The binder covers a mostly helical surface of its target, a LysR family transcriptional regulator from an unclassified Clostridium. Aromatic and aliphatic side chains make up much of this surface, with charged ones among them.

Target sequence, possibly a single domain: MIFVFWLVTANIRWNGEQQKEDFNGIKQLEYFMVACEKGSFNQAAECLYTSQPNVSKVIGMLEQELGRALFERTSRGLRVTPYGETVREYAHNILNHVSLINSLAEDTQERKFTVSTYRAT

Starting binder, 93 residues: SPSMSETKEIFFKKNEKVQKPLGLELSEETLRQFSSIFDNALKKHGEEVTEEILEEIFNSLVDVAIKKGSFPLFLIVLITTLEVHEPVFFPNQ

A model of the two together, with the target as the first chain:
């Protein structure tokens, strides 16, 4: 139980040191996962209640930080690269743990921490 | 339950497995910082590992990533610590 909350605390500490609302370590992974599911930055932007330029910017920053492409444009549209599939597996696991924490916080009445997270199904 | 020495060994084994697929090559300085965290924990607590001791170690590992400002390093620390704490990573595969 205590370890599950460690993950949330680590993300809060990371976000605080970066000092930008747009830059959120786990939020970048959420954008990535939704883009994978939709196969379209436009549709991901609709799902995330943001603009396509913002989704493209967040994904581009993530790719730059990792040093490898997560998506590629093909004649048939957007495709997740083999590297992107690897990151998808890790991101899925992290986001599932965050989703469990949010569920527990709702059961204990109130939590001031809210992570805007991808919800795995 | 694993000893401190076993926990350190597991961490580095898992960390190495994550590095190659993510395309991240950790510097010797970073690896020494990680090793020092476990060595200091061994000096302070001996071979006993509790949830509280694990949390202390994991917080120190995150501190390395925060200080360097490296998101890939932060991601690796998160993945590795999750795998060290919960060895069955994908129970619904």
């Amino acid at each position: 139980m205590i370890f599950v909350f460690w993950l949330v605390t680590a993300n809060i500490r990371w976000n605080g040191e970066q000092q930008k609302e747009d830059f959120n370590g786990i939020k970048q992974l959420e954008y990535f996962m939704v883009a994978c599911e939709k196969g379209s930055f436009n549709q991901a932007a609709e799902c995330l209640y943001t603009s396509q330029p913002n989704v493209s910017k967040v994904i581009g920053m993530l790719e730059q930080e990792l040093g490898r492409a997560l998506f590629e444009r093909t004649s048939r549209g957007l495709r997740v690269t083999p590297y992107g599939e690897t990151v998808r597996e890790y991101a899925h696991n992290i986001l599932n743990h965050v989703s469990l924490i949010n569920s527990l916080a709702e059961d204990t009445q109130e939590r001031k921490f809210t992570v805007s997270t991808y919800r795995a199904t | 339950s694993p000893s401190m020495s076993e926990t350190k060994e597991i961490f580095f084994k898992k960390n190495e497995k994550v590095q190659k697929p993510l395309g991240l090559e950790l510097s010797e300085e970073t690896l020494r910082q990680f090793s020092s965290i476990f060595d200091n924990a061994l000096k302070k607590h001996g071979e006993e590992v509790t949830e509280e001791i694990l949390e202390e170690i994991f917080n120190s590992l995150v501190d390395v990533a925060i200080k360097k400002g490296s998101f890939p390093l932060f991601l690796i620390v998160l993945i590795t610590t999750l795998e060290v704490h919960e060895p069955v990573f994908f129970p619904n595969q």

All structures and outcomes here are inferred from computer predictions, and none is measured. Each step makes substitutions in the working design, the best binder so far, and is compared with it.

## Step 1: L82V and H85N

Against the target, L82V with H85N makes for a better predicted binder. In the binder's fourth helix, Leu82 lies against the target's Phe3 and His97, whereas the shorter Val82 meets Leu7. Asn85 keeps the histidine's contact with target Phe3. The smaller pair may let the helix sit more comfortably, and both join the working design.

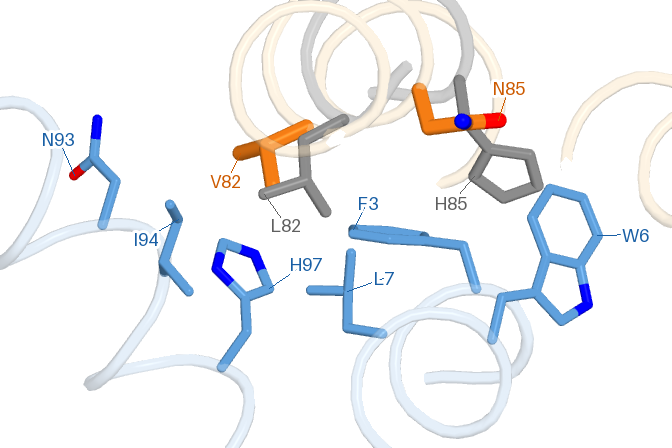
L82V and H85N near target Phe3, Leu7 and His97, with old side chains gray, new ones orange and target residues blue. The close-ups each come from a single predicted structure, whose polar contacts are dashed; a bond that most other predictions lack is treated as absent in the text.

## Step 2: E55Y and F71Q

Should E55Y and F71Q be adopted, the target is expected to be held far more weakly. Binder Glu55 rests on target Trp6, and binder Phe71 nestles among target Trp14, Gly25, Leu62 and Glu65. The variant has no reliable modelled placement. Losing the ring from that partly greasy pocket is a plausible cause, though Tyr55 may contribute.

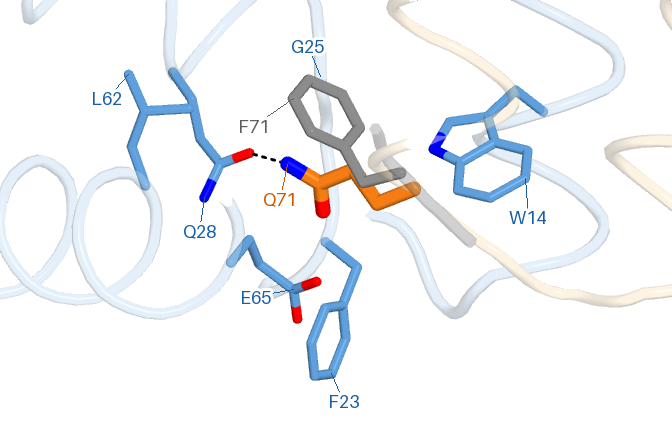
F71Q among target Trp14, Gly25, Leu62 and Glu65.

## Step 3: I79L and E83Q

I79L with E83Q is predicted to destabilize the complex. Binder Leu79 keeps the isoleucine's contact with target Tyr90 and adds Ile94, while position 83 stays peripheral. Binder Phe58 loses target Leu7, but other contacts appear, so the contacts do not clearly explain the decline.

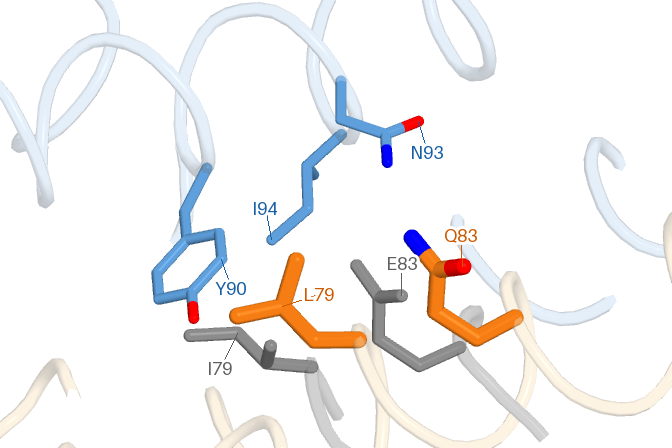
I79L and E83Q beside target Tyr90, Asn93 and Ile94.

## Step 4: F71K and V82H

All told, the F71K and V82H variant is predicted to bind far more weakly. No dependable complex emerges. Lysine brings a charge to the ring's site by target Trp14 and Leu62, and histidine puts a polar ring where valine meets target Leu7. Either could disrupt nonpolar packing.

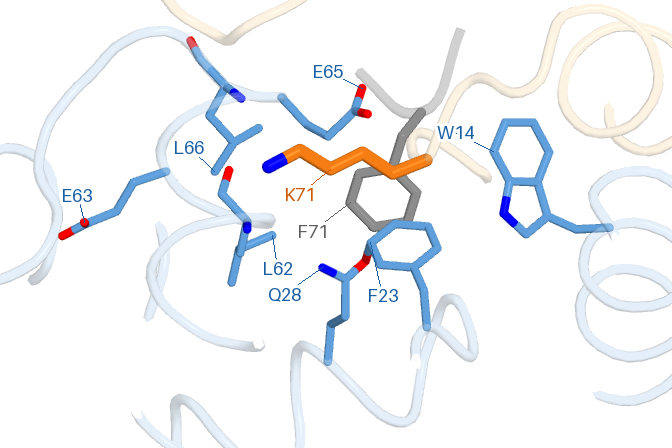
F71K, laid onto the earlier design's pose, near target Trp14, Leu62 and Glu65.

## Step 5: N59D and L78V

N59D with L78V makes for a worse binder in the model. Binder Asp59 gains a hydrogen bond to target Trp6 and a salt bridge to Arg13, which the asparagine only grazes. Binder Val78, however, trades the leucine's contacts with target Leu7 and Ile26 for Ile94. The lost packing may outweigh the polar gains.

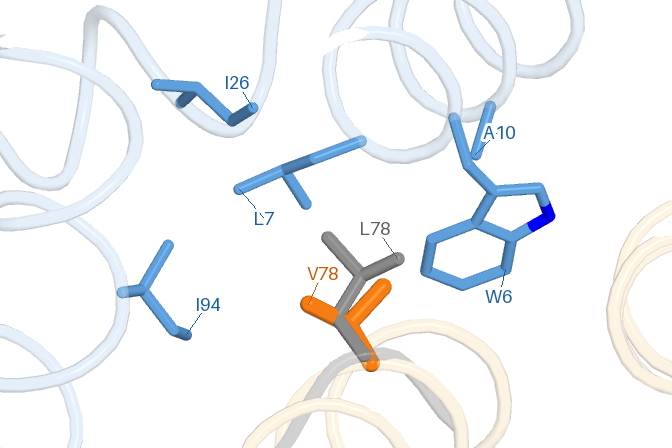
L78V among target Leu7, Ile26 and Ile94.

## Step 6: E51Q, L78I and I79M

With E51Q, L78I and I79M adopted, the predicted hold on the target is much weaker. Binder Gln51 loosens the glutamate's contact with target Ile2. Binder Ile78 keeps target Leu7 but exchanges Ile26 for Ile94, which Met79 also reaches while retaining Tyr90. As with valine, a beta-branched residue at 78 may fit poorly, though it is not tested alone.

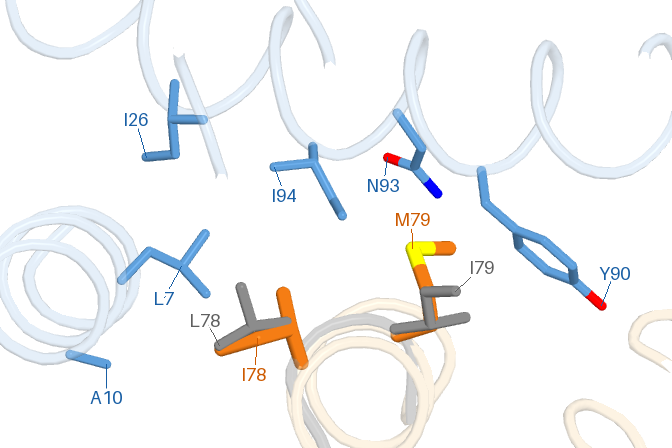
L78I and I79M near target Leu7, Ile26, Tyr90 and Ile94.

## Step 7: N59D and F74V

The computed outcome of N59D with F74V is a greatly destabilized complex. Binder Asn59 makes little contact, whereas Phe74 lies against the target's Ala10 and Trp14. The variant cannot be placed with confidence, perhaps because valine is too small to fill the ring's space.

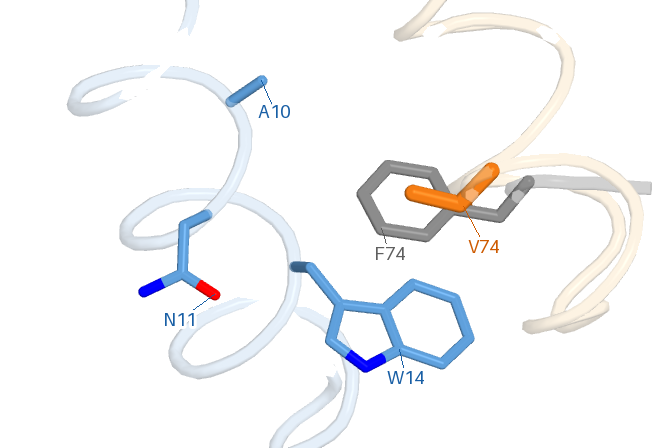
F74V beside target Ala10, Asn11 and Trp14.

## Step 8: L22F and I66F

Overall, the L22F and I66F variant is expected to bind far more weakly. Binder Leu22 touches target Tyr90 and hydrogen-bonds through its backbone to Tyr83, while binder Ile66 fits against target Arg13, Trp14 and Glu17. The new arrangement is uncertain, and a rigid ring may crowd either site.

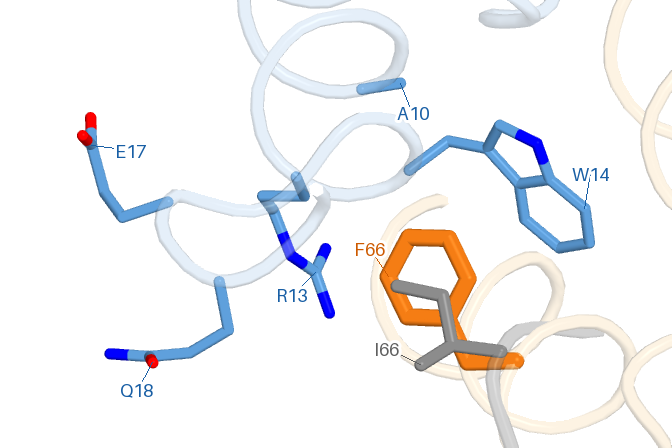
I66F near target Arg13, Trp14 and Glu17.

## Step 9: P21D, F71Y and T81M

Against this target, P21D, F71Y and T81M make for a better predicted binder. In the binder's first helix, Asp21 turns the proline's glancing contacts into packing with target Thr86 and Tyr90, and hydrogen-bonds to the latter. Binder Tyr71 keeps the phenylalanine's neighbors, adds target Phe23 and Gln28, and hydrogen-bonds to the Gly25 backbone. Binder Met81 reaches target Phe3, where threonine only brushes Trp6. Each could help, and all are carried forward.

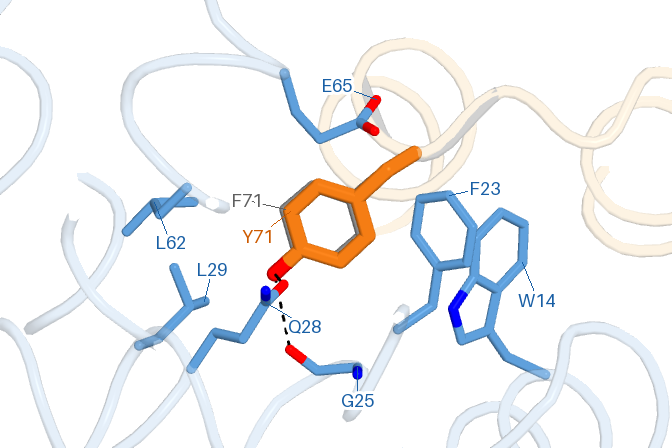
F71Y among target Trp14, Phe23, Gly25, Gln28, Leu62 and Glu65.

## Step 10: N85H and E86K

Should N85H and E86K be adopted, the target is predicted to be held about as tightly. Binder His85 adds target Trp6 to the existing Phe3 contact, and Lys86 gives up the glutamate's faint contacts with target Asn93 and His97. This end of the helix seems tolerant. The working design stays as it is.

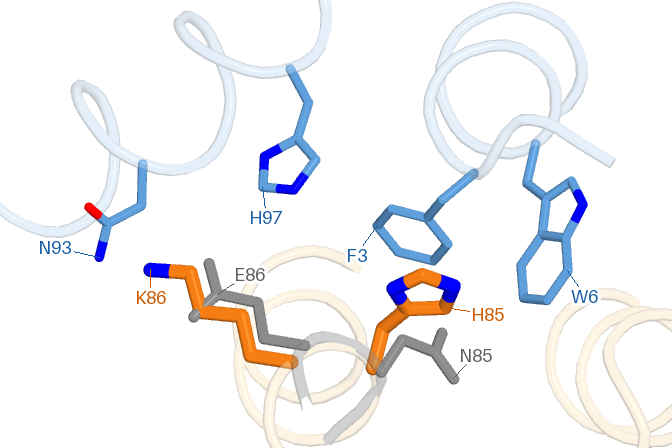
N85H and E86K near target Phe3, Trp6, Asn93 and His97.

## Step 11: L24E, E51N and F58H

L24E, E51N and F58H destabilize the modelled complex. Binder Glu24 loses the leucine's slight touch on target Leu66, while Asn51 still meets target Ile2. Binder His58 contacts target Phe3 and Trp6 instead of Trp6 and Ala10, and the binder's Leu54 and Glu55 leave Trp6 as others take it up. A polar ring may suit this hydrophobic patch poorly.

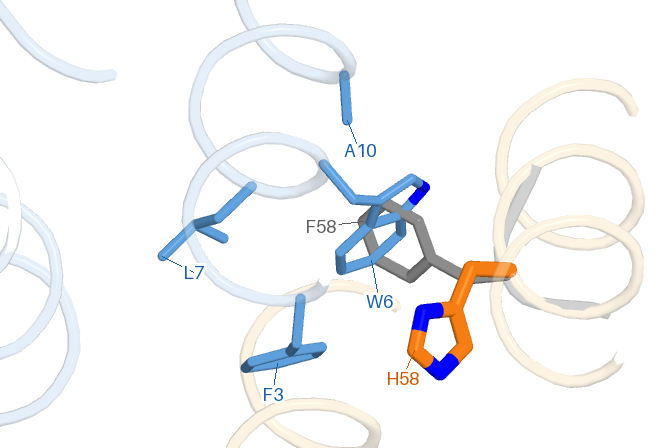
F58H beside target Phe3, Trp6 and Ala10.

## Step 12: L22M and I79T

Taken together, L22M and I79T weaken predicted binding. Binder Met22 preserves the backbone hydrogen bond to target Tyr83, and both new residues still touch target Tyr90. The contacts offer no explanation, although threonine presents less nonpolar surface than isoleucine.

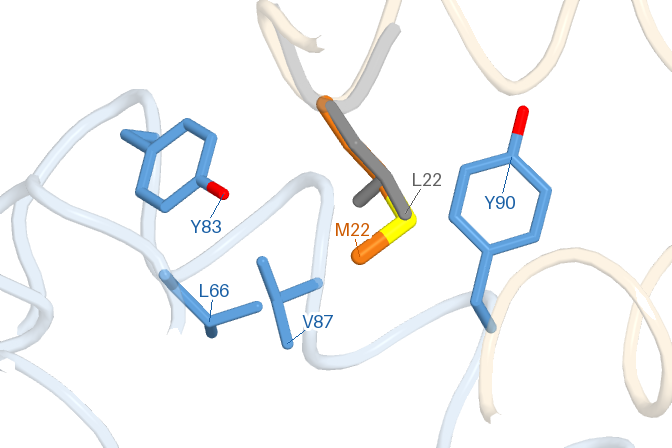
L22M near target Leu66, Tyr83 and Tyr90.

## Step 13: D63N and V82M

D63N with V82M makes for an essentially unchanged binder in the model. Binder Asn63 replaces the salt bridge to target Arg13 with a hydrogen bond. Binder Met82 keeps target Phe3, leaves Leu7, and extends to Asn93, Ile94 and His97. Either both changes are tolerated or they cancel, and neither is kept.

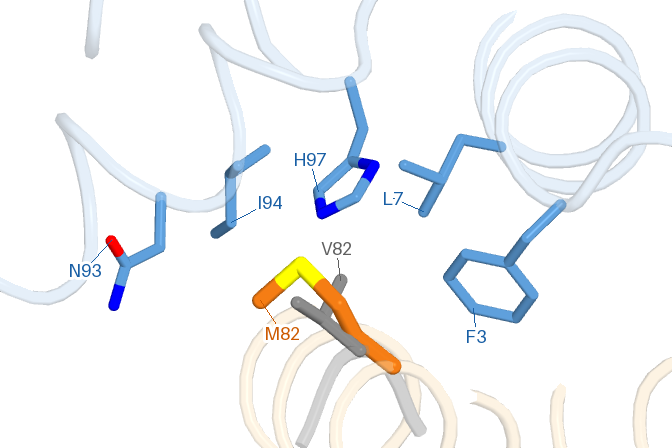
V82M among target Phe3, Leu7, Asn93, Ile94 and His97.

## Step 14: F58G and V77I

If F58G and V77I are adopted, the target is expected to be held more tightly. Binder Gly58 gives up the ring's packing against target Trp6 and Ala10, and Ile77 just reaches Trp6, which valine does not. The binder's Asn59 now hydrogen-bonds to target Trp6, its Glu51 bonds to the Ile2 backbone, and its Leu54 shifts from Trp6 to Phe3. Removing the ring may let the third helix settle more favorably. Both enter the working design.

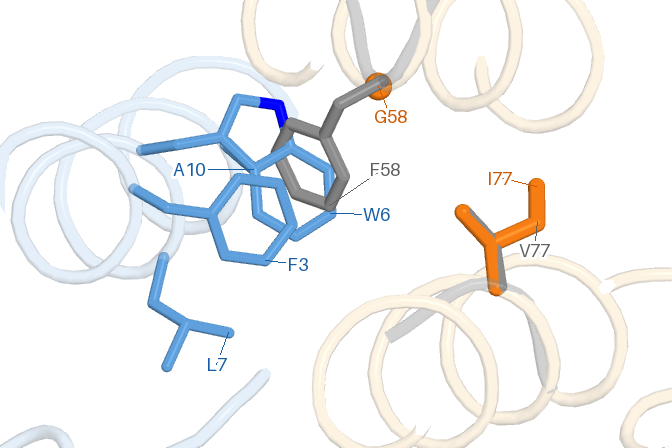
F58G and V77I near target Phe3, Trp6, Leu7 and Ala10.

## Step 15: L42I, E55A and N59D

L42I, E55A and N59D leave the predicted complex about as stable. Binder position 42 stays off the interface, and Ala55 touches target Trp6 as the glutamate does. Binder Asp59 keeps the hydrogen bond to Trp6 and adds a salt bridge to target Arg13, without evident gain, so none is kept. This tolerance hints that L78V and F74V drive the earlier declines involving N59D.

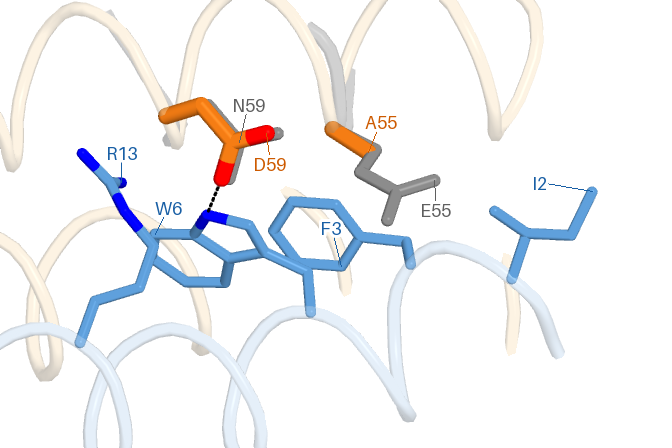
E55A and N59D beside target Trp6 and Arg13.

## Step 16: L54Y and E55A

All told, the L54Y and E55A variant is predicted to bind much the same. Binder Tyr54 takes over the leucine's contact with target Phe3, and Ala55 again meets target Trp6. Neither site appears demanding about size, and the working design stands.

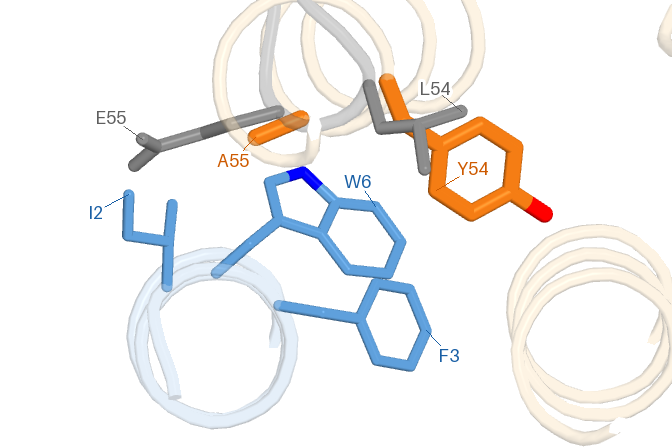
E55A and L54Y near target Ile2, Phe3 and Trp6.

## The resulting design

The best design comes from step 14 and carries P21D, F58G, F71Y, V77I, T81M, L82V and H85N. It is predicted to bind far better than the start, with a confidently modelled interface.

Its sequence is: SPSMSETKEIFFKKNEKVQKDLGLELSEETLRQFSSIFDNALKKHGEEVTEEILEEIGNSLVDVAIKKGSYPLFLIILITMVEVNEPVFFPNQ

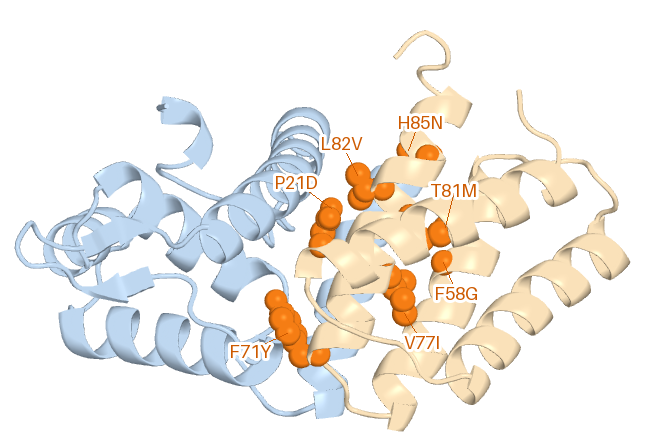
The whole final complex, with the target pale blue, the binder pale orange and side chains that differ from the start as orange spheres.

## What this target wants

The predictions favor a hydrophobic core supplied by the binder's third and fourth helices, though the grouped substitutions make each position's role an inference. Around target Trp14, they favor aromatic rings at binder positions 71 and 74, with Tyr71 also bonding to the target's Gly25 backbone, and isoleucine at 66. Binder Leu78 suits target Trp6, Leu7 and Ile26. Binder Ile79, Leu22 and Asp21 cover target Tyr90.

Near the target's Phe3, Trp6 and Leu7, the favored binder has glycine at 58 paired with Ile77, methionine at 81, and valine or methionine at 82. Binder positions 54, 55, 85 and 86 appear flexible, and salt bridges from 59 or 63 to target Arg13 bring no clear predicted benefit.

The predictions argue against glutamine or lysine at binder position 71, valine at 74, beta-branching at 78, histidine at 58, replacing Ile79, and the pair of phenylalanines at 22 and 66.